A nanobody against the S1 motif domain of translation initiation factor 2 subunit alpha

The starting design is a 126-residue nanobody that lies with all three CDR loops against strands and loops of its target, the S1 motif domain of translation initiation factor 2 subunit alpha from Aeropyrum pernix.

Target sequence: GEIVVGTVQEVHDYGAYLILDEYGGVRAFLPWSEIASRAVRNIHAVLKPRQKVVVKVIRVYKKRGQVDVSLK

Starting nanobody: QVQLVESGGGLVQAGGSLRLSCAASGRTSSILGMGWFRQAQGKEREFVATIDWDDGSTYYTNSVKGRFTISRDDATNTVYLQMNSLKPEDTAIYYCAAGRNLYPKLVTNREIYHYWGQGTQVTVSS

Predicted structure:
Amino acid sequence: GEIVVGTVQEVHDYGAYLILDEYGGVRAFLPWSEIASRAVRNIHAVLKPRQKVVVKVIRVYKKRGQVDVSLK
Amino acid sequence: QVQLVESGGGLVQAGGSLRLSCAASGRTSSILGMGWFRQAQGKEREFVATIDWDDGSTYYTNSVKGRFTISRDDATNTVYLQMNSLKPEDTAIYYCAAGRNLYPKLVTNREIYHYWGQGTQVTVSS
């Protein structure tokens, strides 16, 4: 549940890939279902490459040094 | 770049078994999940099974549960698909796939799998 700042790298219909600013560039994945959007079906309208977002870590992949994050 | 090489396909009679292997090489540090899709003639490529590379959780399409087992060898970056009690409907080209994420709600979505093998034919005769 840690709250961190991430920078959006890639945006896809199924989710977005981020780099976490505070941890030396840890890779993160933001699933579309974890975006707090009530009416938005187009993730590209709410997230853009190079955008900074505040996210919560919801899963850590210890062997690969990557995380899943949420905007909720 | 990641290369995936499948092996172990072939011709087998109904009720028989085959074991598929898929070895990953290259920049494998970005892989979070590896698994298998299949494509029968005239059909779309469909999800078969995947394994979470971190915690070992496994996911299967319903038609193969209890018959197919996915496993991995971390030392060799290899996944295996043990296919038992094969049926003619299992006939397909089997593709190894690897992805940069493995979020459970997305495991059947082809788009999360960024790397693909060339496929290996499995033919199950009646």

Residues are numbered sequentially along each chain, without an antibody numbering scheme. Every structure and outcome here comes from computation, and no affinity has been measured.

CDR1 and CDR2 gather around a basic stretch of the target that includes Arg59, Tyr61, Lys62, Lys63 and Arg64. CDR3 covers the target's aromatic Tyr14, Tyr17 and Phe29 and reaches its acidic Glu10 and Glu34. Each variant is compared with the template, the best design up to that point, which is initially the starting nanobody. Substitutions are always in the nanobody.

The first variant changes Arg100 to Lys and Lys105 to Pro, both in CDR3. Arg100 forms a salt bridge with the target's Glu10, lies against its Tyr17 and hydrogen bonds to its Gln66 through the backbone, while Lys105 only grazes target Ser33. The variant ranks lower and has no reliable modelled pose. Lysine keeps the charge but lacks the flat guanidinium group that suits an aromatic neighbour, and proline constrains the loop, so either could be responsible.

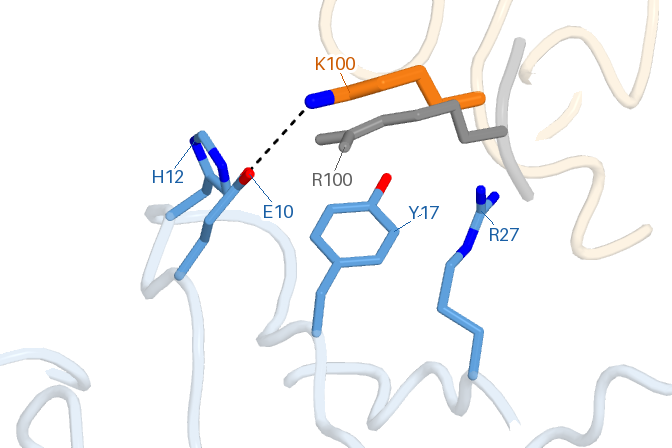
Arg100 to Lys near target Glu10, His12, Tyr17 and Arg27, with the old side chain gray, the new one orange and target residues blue, as in all close-ups. Throughout, dashed lines are the polar contacts of just the one model drawn; the description keeps to bonds found in a majority of the models.

Next, Arg100 to Tyr is paired with Ser30 to His, at a CDR1 position that brushes the target's Arg27. Computed binding goes down sharply, and the nanobody cannot be placed with confidence. Tyrosine cannot replace the salt bridge to target Glu10, a plausible cost, although the histidine may contribute.

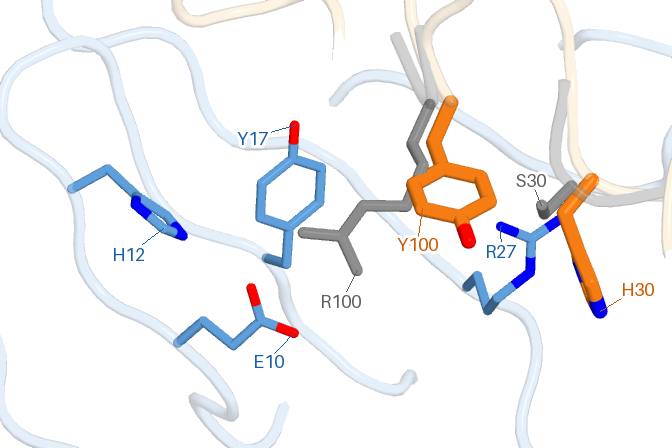
Arg100 to Tyr and Ser30 to His, laid onto the template's pose, with target Glu10, His12, Tyr17 and Arg27.

Thr28 to Trp and Asp54 to Ala both concern the target's basic loop. The backbone of Thr28 hydrogen bonds to target Arg64, while Asp54 rests on target Tyr61 and hydrogen bonds to the backbone of Lys62 and Lys63. The pair is predicted to be severely damaging, with no dependable pose. Alanine has no side-chain acceptor to offer that backbone, and tryptophan may be too bulky.

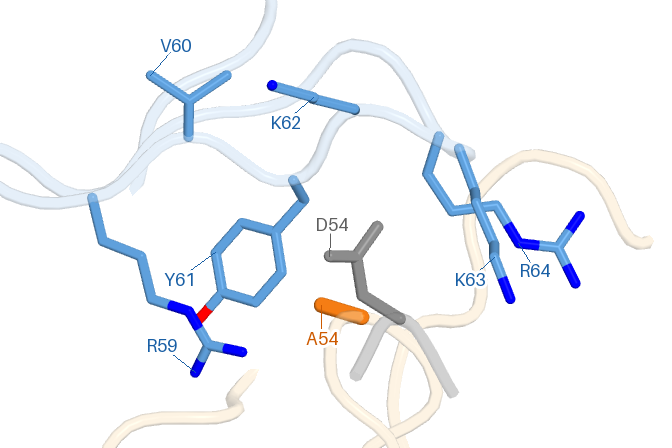
Asp54 to Ala, laid onto the template's pose, beside target residues Arg59 to Arg64.

Another variant combines Leu32 to Val, Asp52 to Ser and Leu102 to Tyr. Leu32 nestles against the target's Tyr61, Arg64 and Gln66, Asp52 forms a salt bridge with its Arg59, and Leu102 skims its Arg59 and Tyr61. This design ranks far lower, and its placement is uncertain. Shorter reach at 32 and lost charge at 52 are both possible causes.

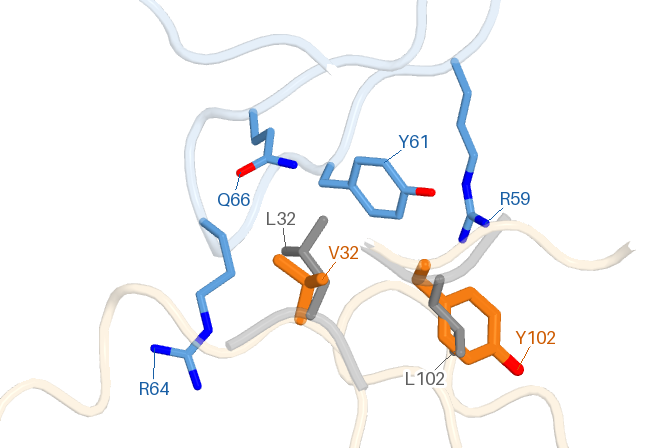
Leu32 to Val and Leu102 to Tyr, laid onto the template's pose, with target Arg59, Tyr61, Arg64 and Gln66.

Leu32 to Trp is then tried with Asn101 to Leu and Ile112 to Met. In CDR3, Asn101 hydrogen bonds to the target's Tyr17 and contacts its Phe29, and Ile112 leans on its Tyr14. The combination is expected to reduce affinity greatly and yields no trustworthy complex. Tryptophan may overfill the space that Leu32 occupies, and leucine at 101 cannot make the side-chain hydrogen bond.

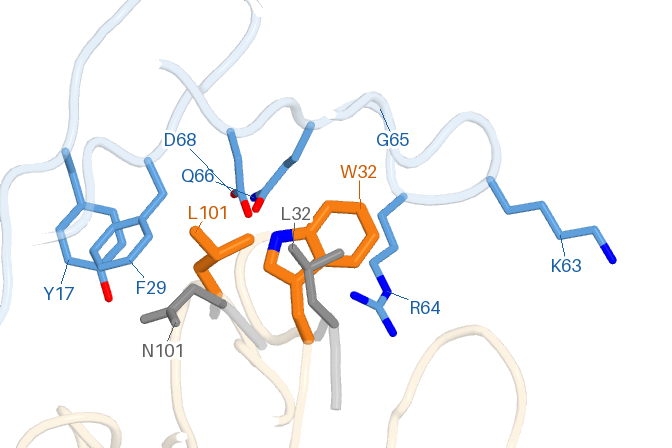
Leu32 to Trp and Asn101 to Leu, with target residues including Tyr17, Phe29, Arg64 and Gln66.

Ser30 to Asp and Asn101 to Phe alter the light contact with target Arg27 and the hydrogen bond to target Tyr17, respectively. Computed binding falls, again without a secure pose. An acid near arginine and a ring near aromatics both look reasonable, but phenylalanine, like leucine, gives up the small polar amide that position 101 may need.

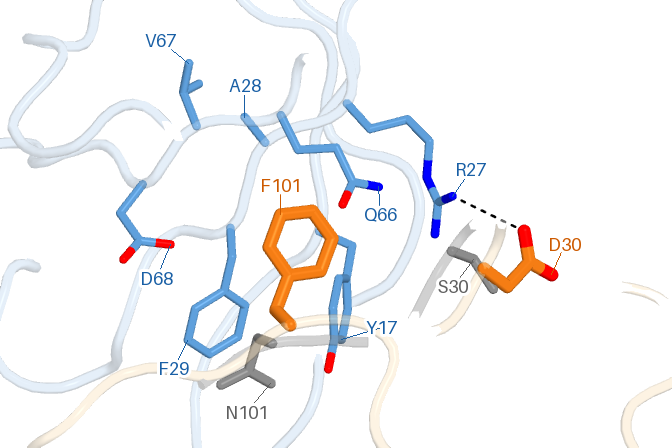
Asn101 to Phe and Ser30 to Asp, with target residues including Tyr17, Arg27, Phe29 and Gln66.

Leu32 to Met is made alone, at the position that meets the target's Tyr61, Arg64 and Gln66. It is predicted to boost binding, and the variant becomes the template. Methionine keeps the same partners, and its flexible, unbranched chain probably fits among them more easily. Nearby, the nanobody's Asp54 now contacts target Arg64 and hydrogen bonds to its backbone, while a salt bridge from framework Asp74 to target Lys63 disappears.

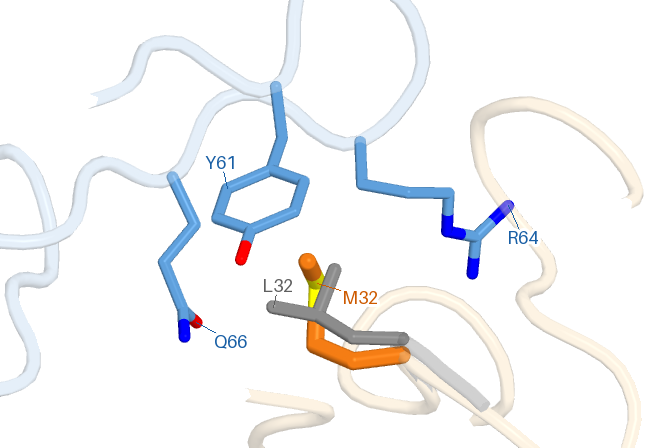
Leu32 to Met, with target Tyr61, Arg64 and Gln66.

On this template, CDR2 receives Asp52 to Gly and Trp53 to Leu. Asp52 pairs with the target's Arg59, whereas Trp53 makes only glancing contact with its Arg64. The variant ranks much lower and finds no convincing pose. Glycine removes the salt bridge and may loosen the loop, though the two substitutions are not separated here.

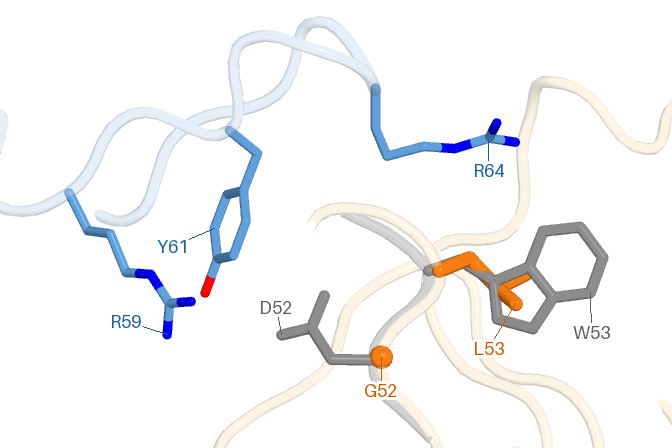
Asp52 to Gly and Trp53 to Leu, laid onto the template's pose, with target Arg59, Tyr61 and Arg64.

Met32 to Tyr comes with Glu111 to Asp, which shortens a side chain lying against the target's Tyr14. Together they are predicted to diminish binding markedly, leaving the pose unresolved. As with tryptophan, a rigid ring at 32 may not fit among target Tyr61, Arg64 and Gln66, and the aspartate may also fall short of Tyr14.

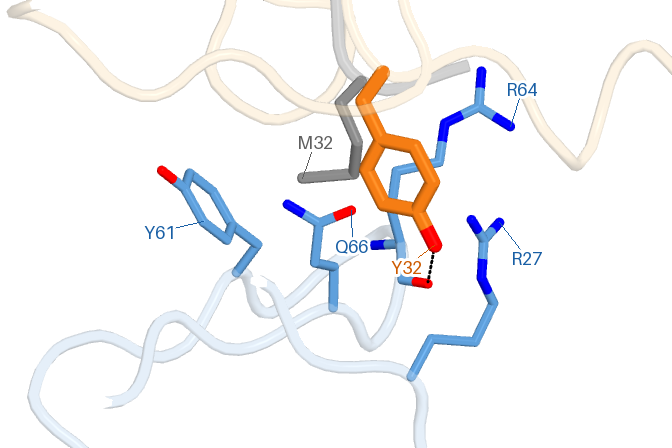
Met32 to Tyr, with target Arg27, Tyr61, Arg64 and Gln66.

Ile31 to Tyr, Asp55 to Asn and Tyr103 to Leu span all three loops. Ile31 makes a backbone hydrogen bond to target Arg64, and Asp55 a salt bridge to target Arg59. Tyr103 sits against the target's Phe29, Pro31 and Asp68 and hydrogen bonds to its Glu34. Computed binding drops steeply, and no reliable arrangement emerges. The loss of a charge, a ring and a hydroxyl together offers several explanations.

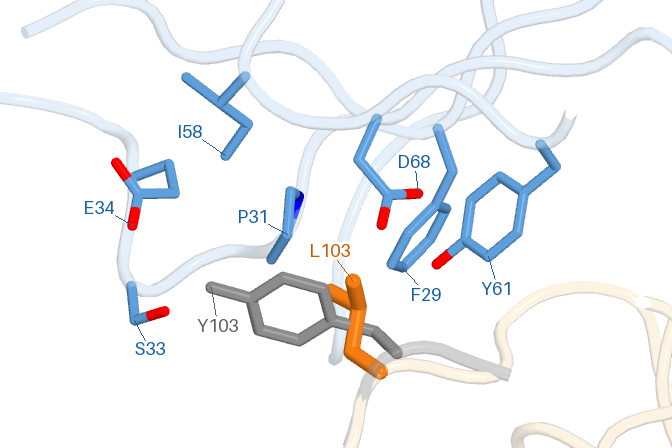
Tyr103 to Leu, laid onto the template's pose, with target residues including Phe29, Pro31, Glu34 and Asp68.

Tyr103 to Met is combined with Pro104 to Arg and Ile112 to Tyr. Pro104 lightly touches the target's Arg59, and Ile112 contacts its Tyr14. A large reduction in affinity is expected, and the binding mode is undetermined. Methionine cannot reproduce the tyrosine's hydrogen bond to target Glu34, and the new arginine could be repelled by Arg59.

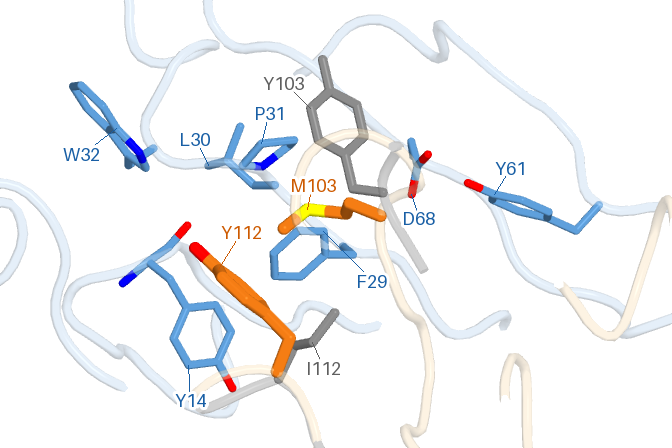
Tyr103 to Met and Ile112 to Tyr, laid onto the template's pose, with target residues including Tyr14, Phe29, Pro31 and Asp68.

Trp53 to Leu returns alongside Leu102 to Phe and Pro104 to His. All three original residues make marginal contacts with the target, Trp53 with Arg64, Leu102 with Arg59 and Tyr61, and Pro104 with Arg59. The set is predicted to be advantageous and is carried forward. Leu53 settles against target Arg64 and the backbone of Phe102 hydrogen bonds to target Tyr61, while His104 has no lasting partner and the nanobody's His114 loses its hydrogen bond to target Tyr14. The firmer contacts may explain the gain, although no single substitution can be credited. Since leucine is accepted at 53 here, suspicion for the earlier CDR2 loss shifts toward Asp52 to Gly.

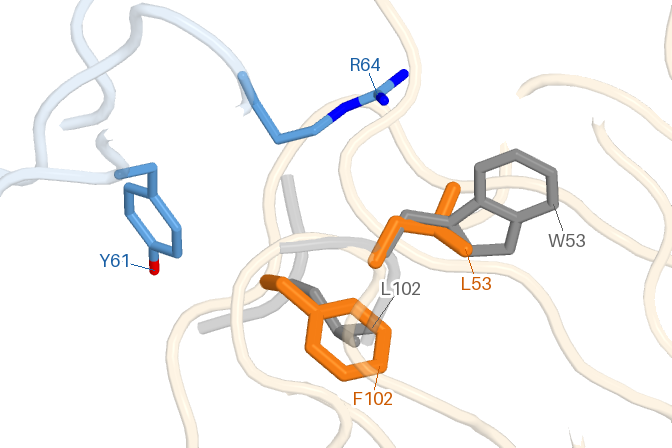
Leu102 to Phe and Trp53 to Leu, with target Tyr61 and Arg64.

Met32 to Ile, Leu53 to Trp and Phe102 to Tyr then rework the residues facing the target's Tyr61, Arg64 and Gln66. The variant ranks lower than the template. Ile32 and Trp53 keep their predecessors' partners, and Tyr102 rests against Tyr61 without the backbone hydrogen bond. The nanobody's His114 regains its bond to target Tyr14, but Asp54 loses its hold on target Arg64. That hold first appeared with Met32, so a branched residue at 32 may seat the loop less well.

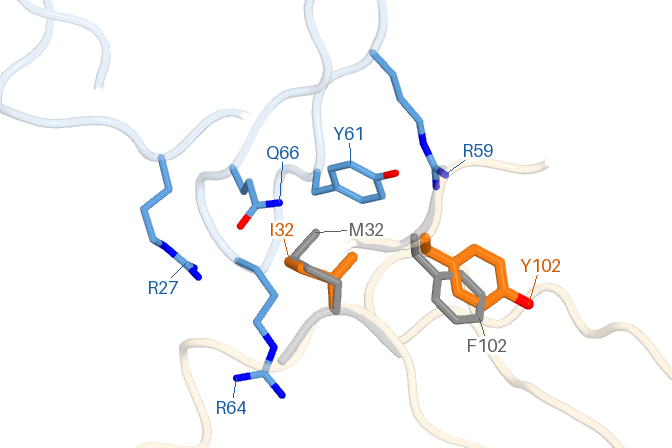
Met32 to Ile and Phe102 to Tyr, with target Arg27, Arg59, Tyr61, Arg64 and Gln66.

Asn109 to Met is a lone substitution at a CDR3 residue that just reaches the target's Tyr14. It is predicted to be highly damaging, and no credible pose remains. So faint a contact does not explain the result; the asparagine may help to shape CDR3.

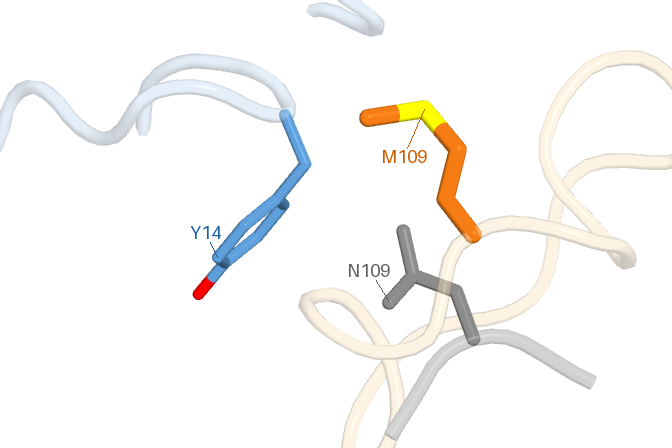
Asn109 to Met, beside target Tyr14.

Ser29 to Tyr, Asp54 to Glu and Phe102 to Trp each enlarge a side chain. The backbones of Ser29 and Phe102 hydrogen bond to target Arg27 and Tyr61, respectively, and Asp54 binds the target backbone from Lys62 to Arg64. Computed binding goes down substantially. Glu54 and Trp102 retain those hydrogen bonds, but Tyr29 only brushes Arg27 and Arg64, and the nanobody's Thr28 loses its bond to Arg64. Its His114 recovers the bond to target Tyr14, while its Glu111 comes close to the like-charged target Asp13. A dislodged CDR1 and this repulsion may outweigh what is kept.

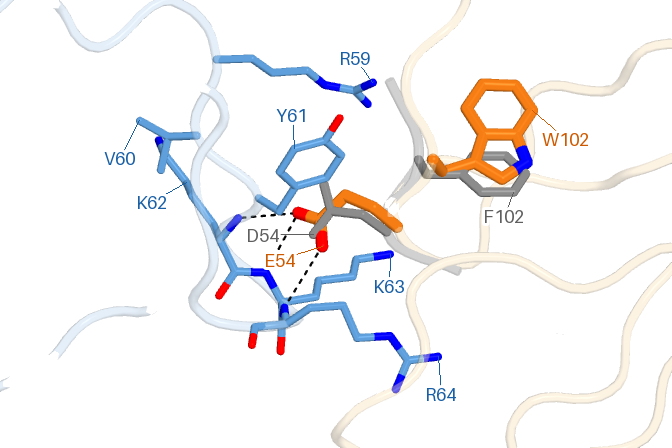
Asp54 to Glu and Phe102 to Trp, beside target residues Arg59 to Arg64.

Leu53 to Gln is paired with His114 to Asp. Leu53 lies against the target's Arg64, and His114 has no persistent target contact in this template. The pair is expected to enhance affinity and becomes the new template. Gln53 stays against Arg64, Asp114 lightly meets target Tyr14 and Tyr17, and the nanobody's Asp54 adds contact with target Lys63. A more negative binder may suit this basic surface, but the small contact changes do not settle the cause.

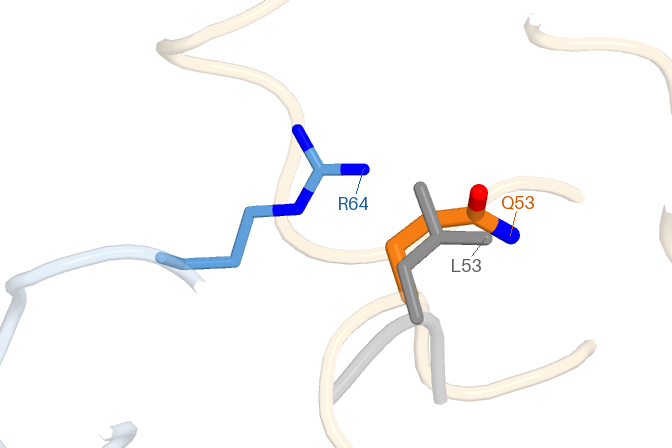
Leu53 to Gln, beside target Arg64.

Gln53 to Leu reverses the change beside target Arg64 and is joined by Lys105 to Ser, at the residue grazing target Ser33. The pair is predicted to be tolerated, with essentially no change, and the template is retained. Leu53 still contacts Arg64, and Ser105 has no steady partner. Unless the effects cancel, position 53 accepts either residue, which hints that Asp114 mattered in the preceding gain.

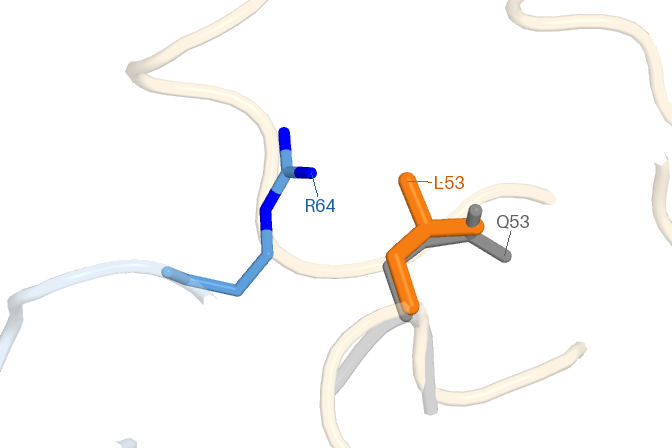
Gln53 to Leu, beside target Arg64.

Ile31 to Pro, Gln53 to His and Arg100 to Met are made together. Ile31 and Gln53 meet the target's Arg64, through backbone and side chain respectively, and Arg100 engages its Glu10, Tyr17 and Gln66. The variant ranks far lower and lacks a well-defined pose. Proline has no backbone NH and may distort CDR1, while methionine forfeits the salt bridge to Glu10.

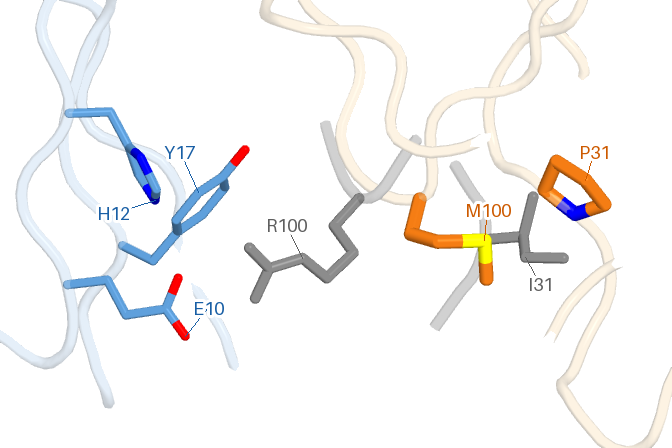
Arg100 to Met and Ile31 to Pro, with target Glu10, His12 and Tyr17.

The best design overall carries Leu32 to Met, Trp53 to Gln, Leu102 to Phe, Pro104 to His and His114 to Asp. It ranks far higher than the start, although its predicted interface is only moderately confident.

Final nanobody: QVQLVESGGGLVQAGGSLRLSCAASGRTSSIMGMGWFRQAQGKEREFVATIDQDDGSTYYTNSVKGRFTISRDDATNTVYLQMNSLKPEDTAIYYCAAGRNFYHKLVTNREIYDYWGQGTQVTVSS

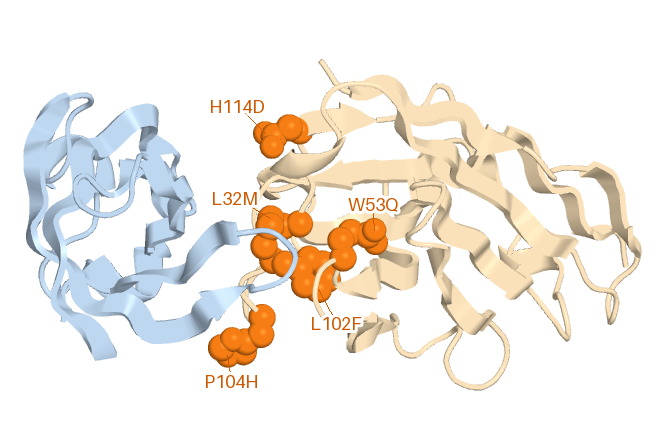
The whole final complex, with the target pale blue, the nanobody pale orange and side chains that differ from the start as orange spheres.

Against the target's basic stretch, the predictions favor aspartates at binder positions 52 and 55 for Arg59, and another at 54 for the backbone from Lys62 to Arg64. They favor flexible Met32 among target Tyr61, Arg64 and Gln66, the only gain traced to a single substitution, with the CDR1 backbone free to bond to target Arg27 and Arg64. Glutamine or leucine serves at 53, and Phe102, His104 and Asp114 each belong to a favorable combination.

In CDR3, the predictions favor keeping Arg100 for target Glu10, polar Asn101 for target Tyr17, and the ring and hydroxyl of Tyr103 for target Phe29, Pro31 and Glu34, with Leu106, Glu111 and Ile112 covering target Tyr14. They argue against aromatic or beta-branched residues at 32, removal of the CDR2 charges, and replacement of Arg100, Asn101 or Tyr103, though all these warnings rest on combined substitutions. Methionine at 109 is disfavored on its own, a reminder that a residue with little target contact is not necessarily free to change.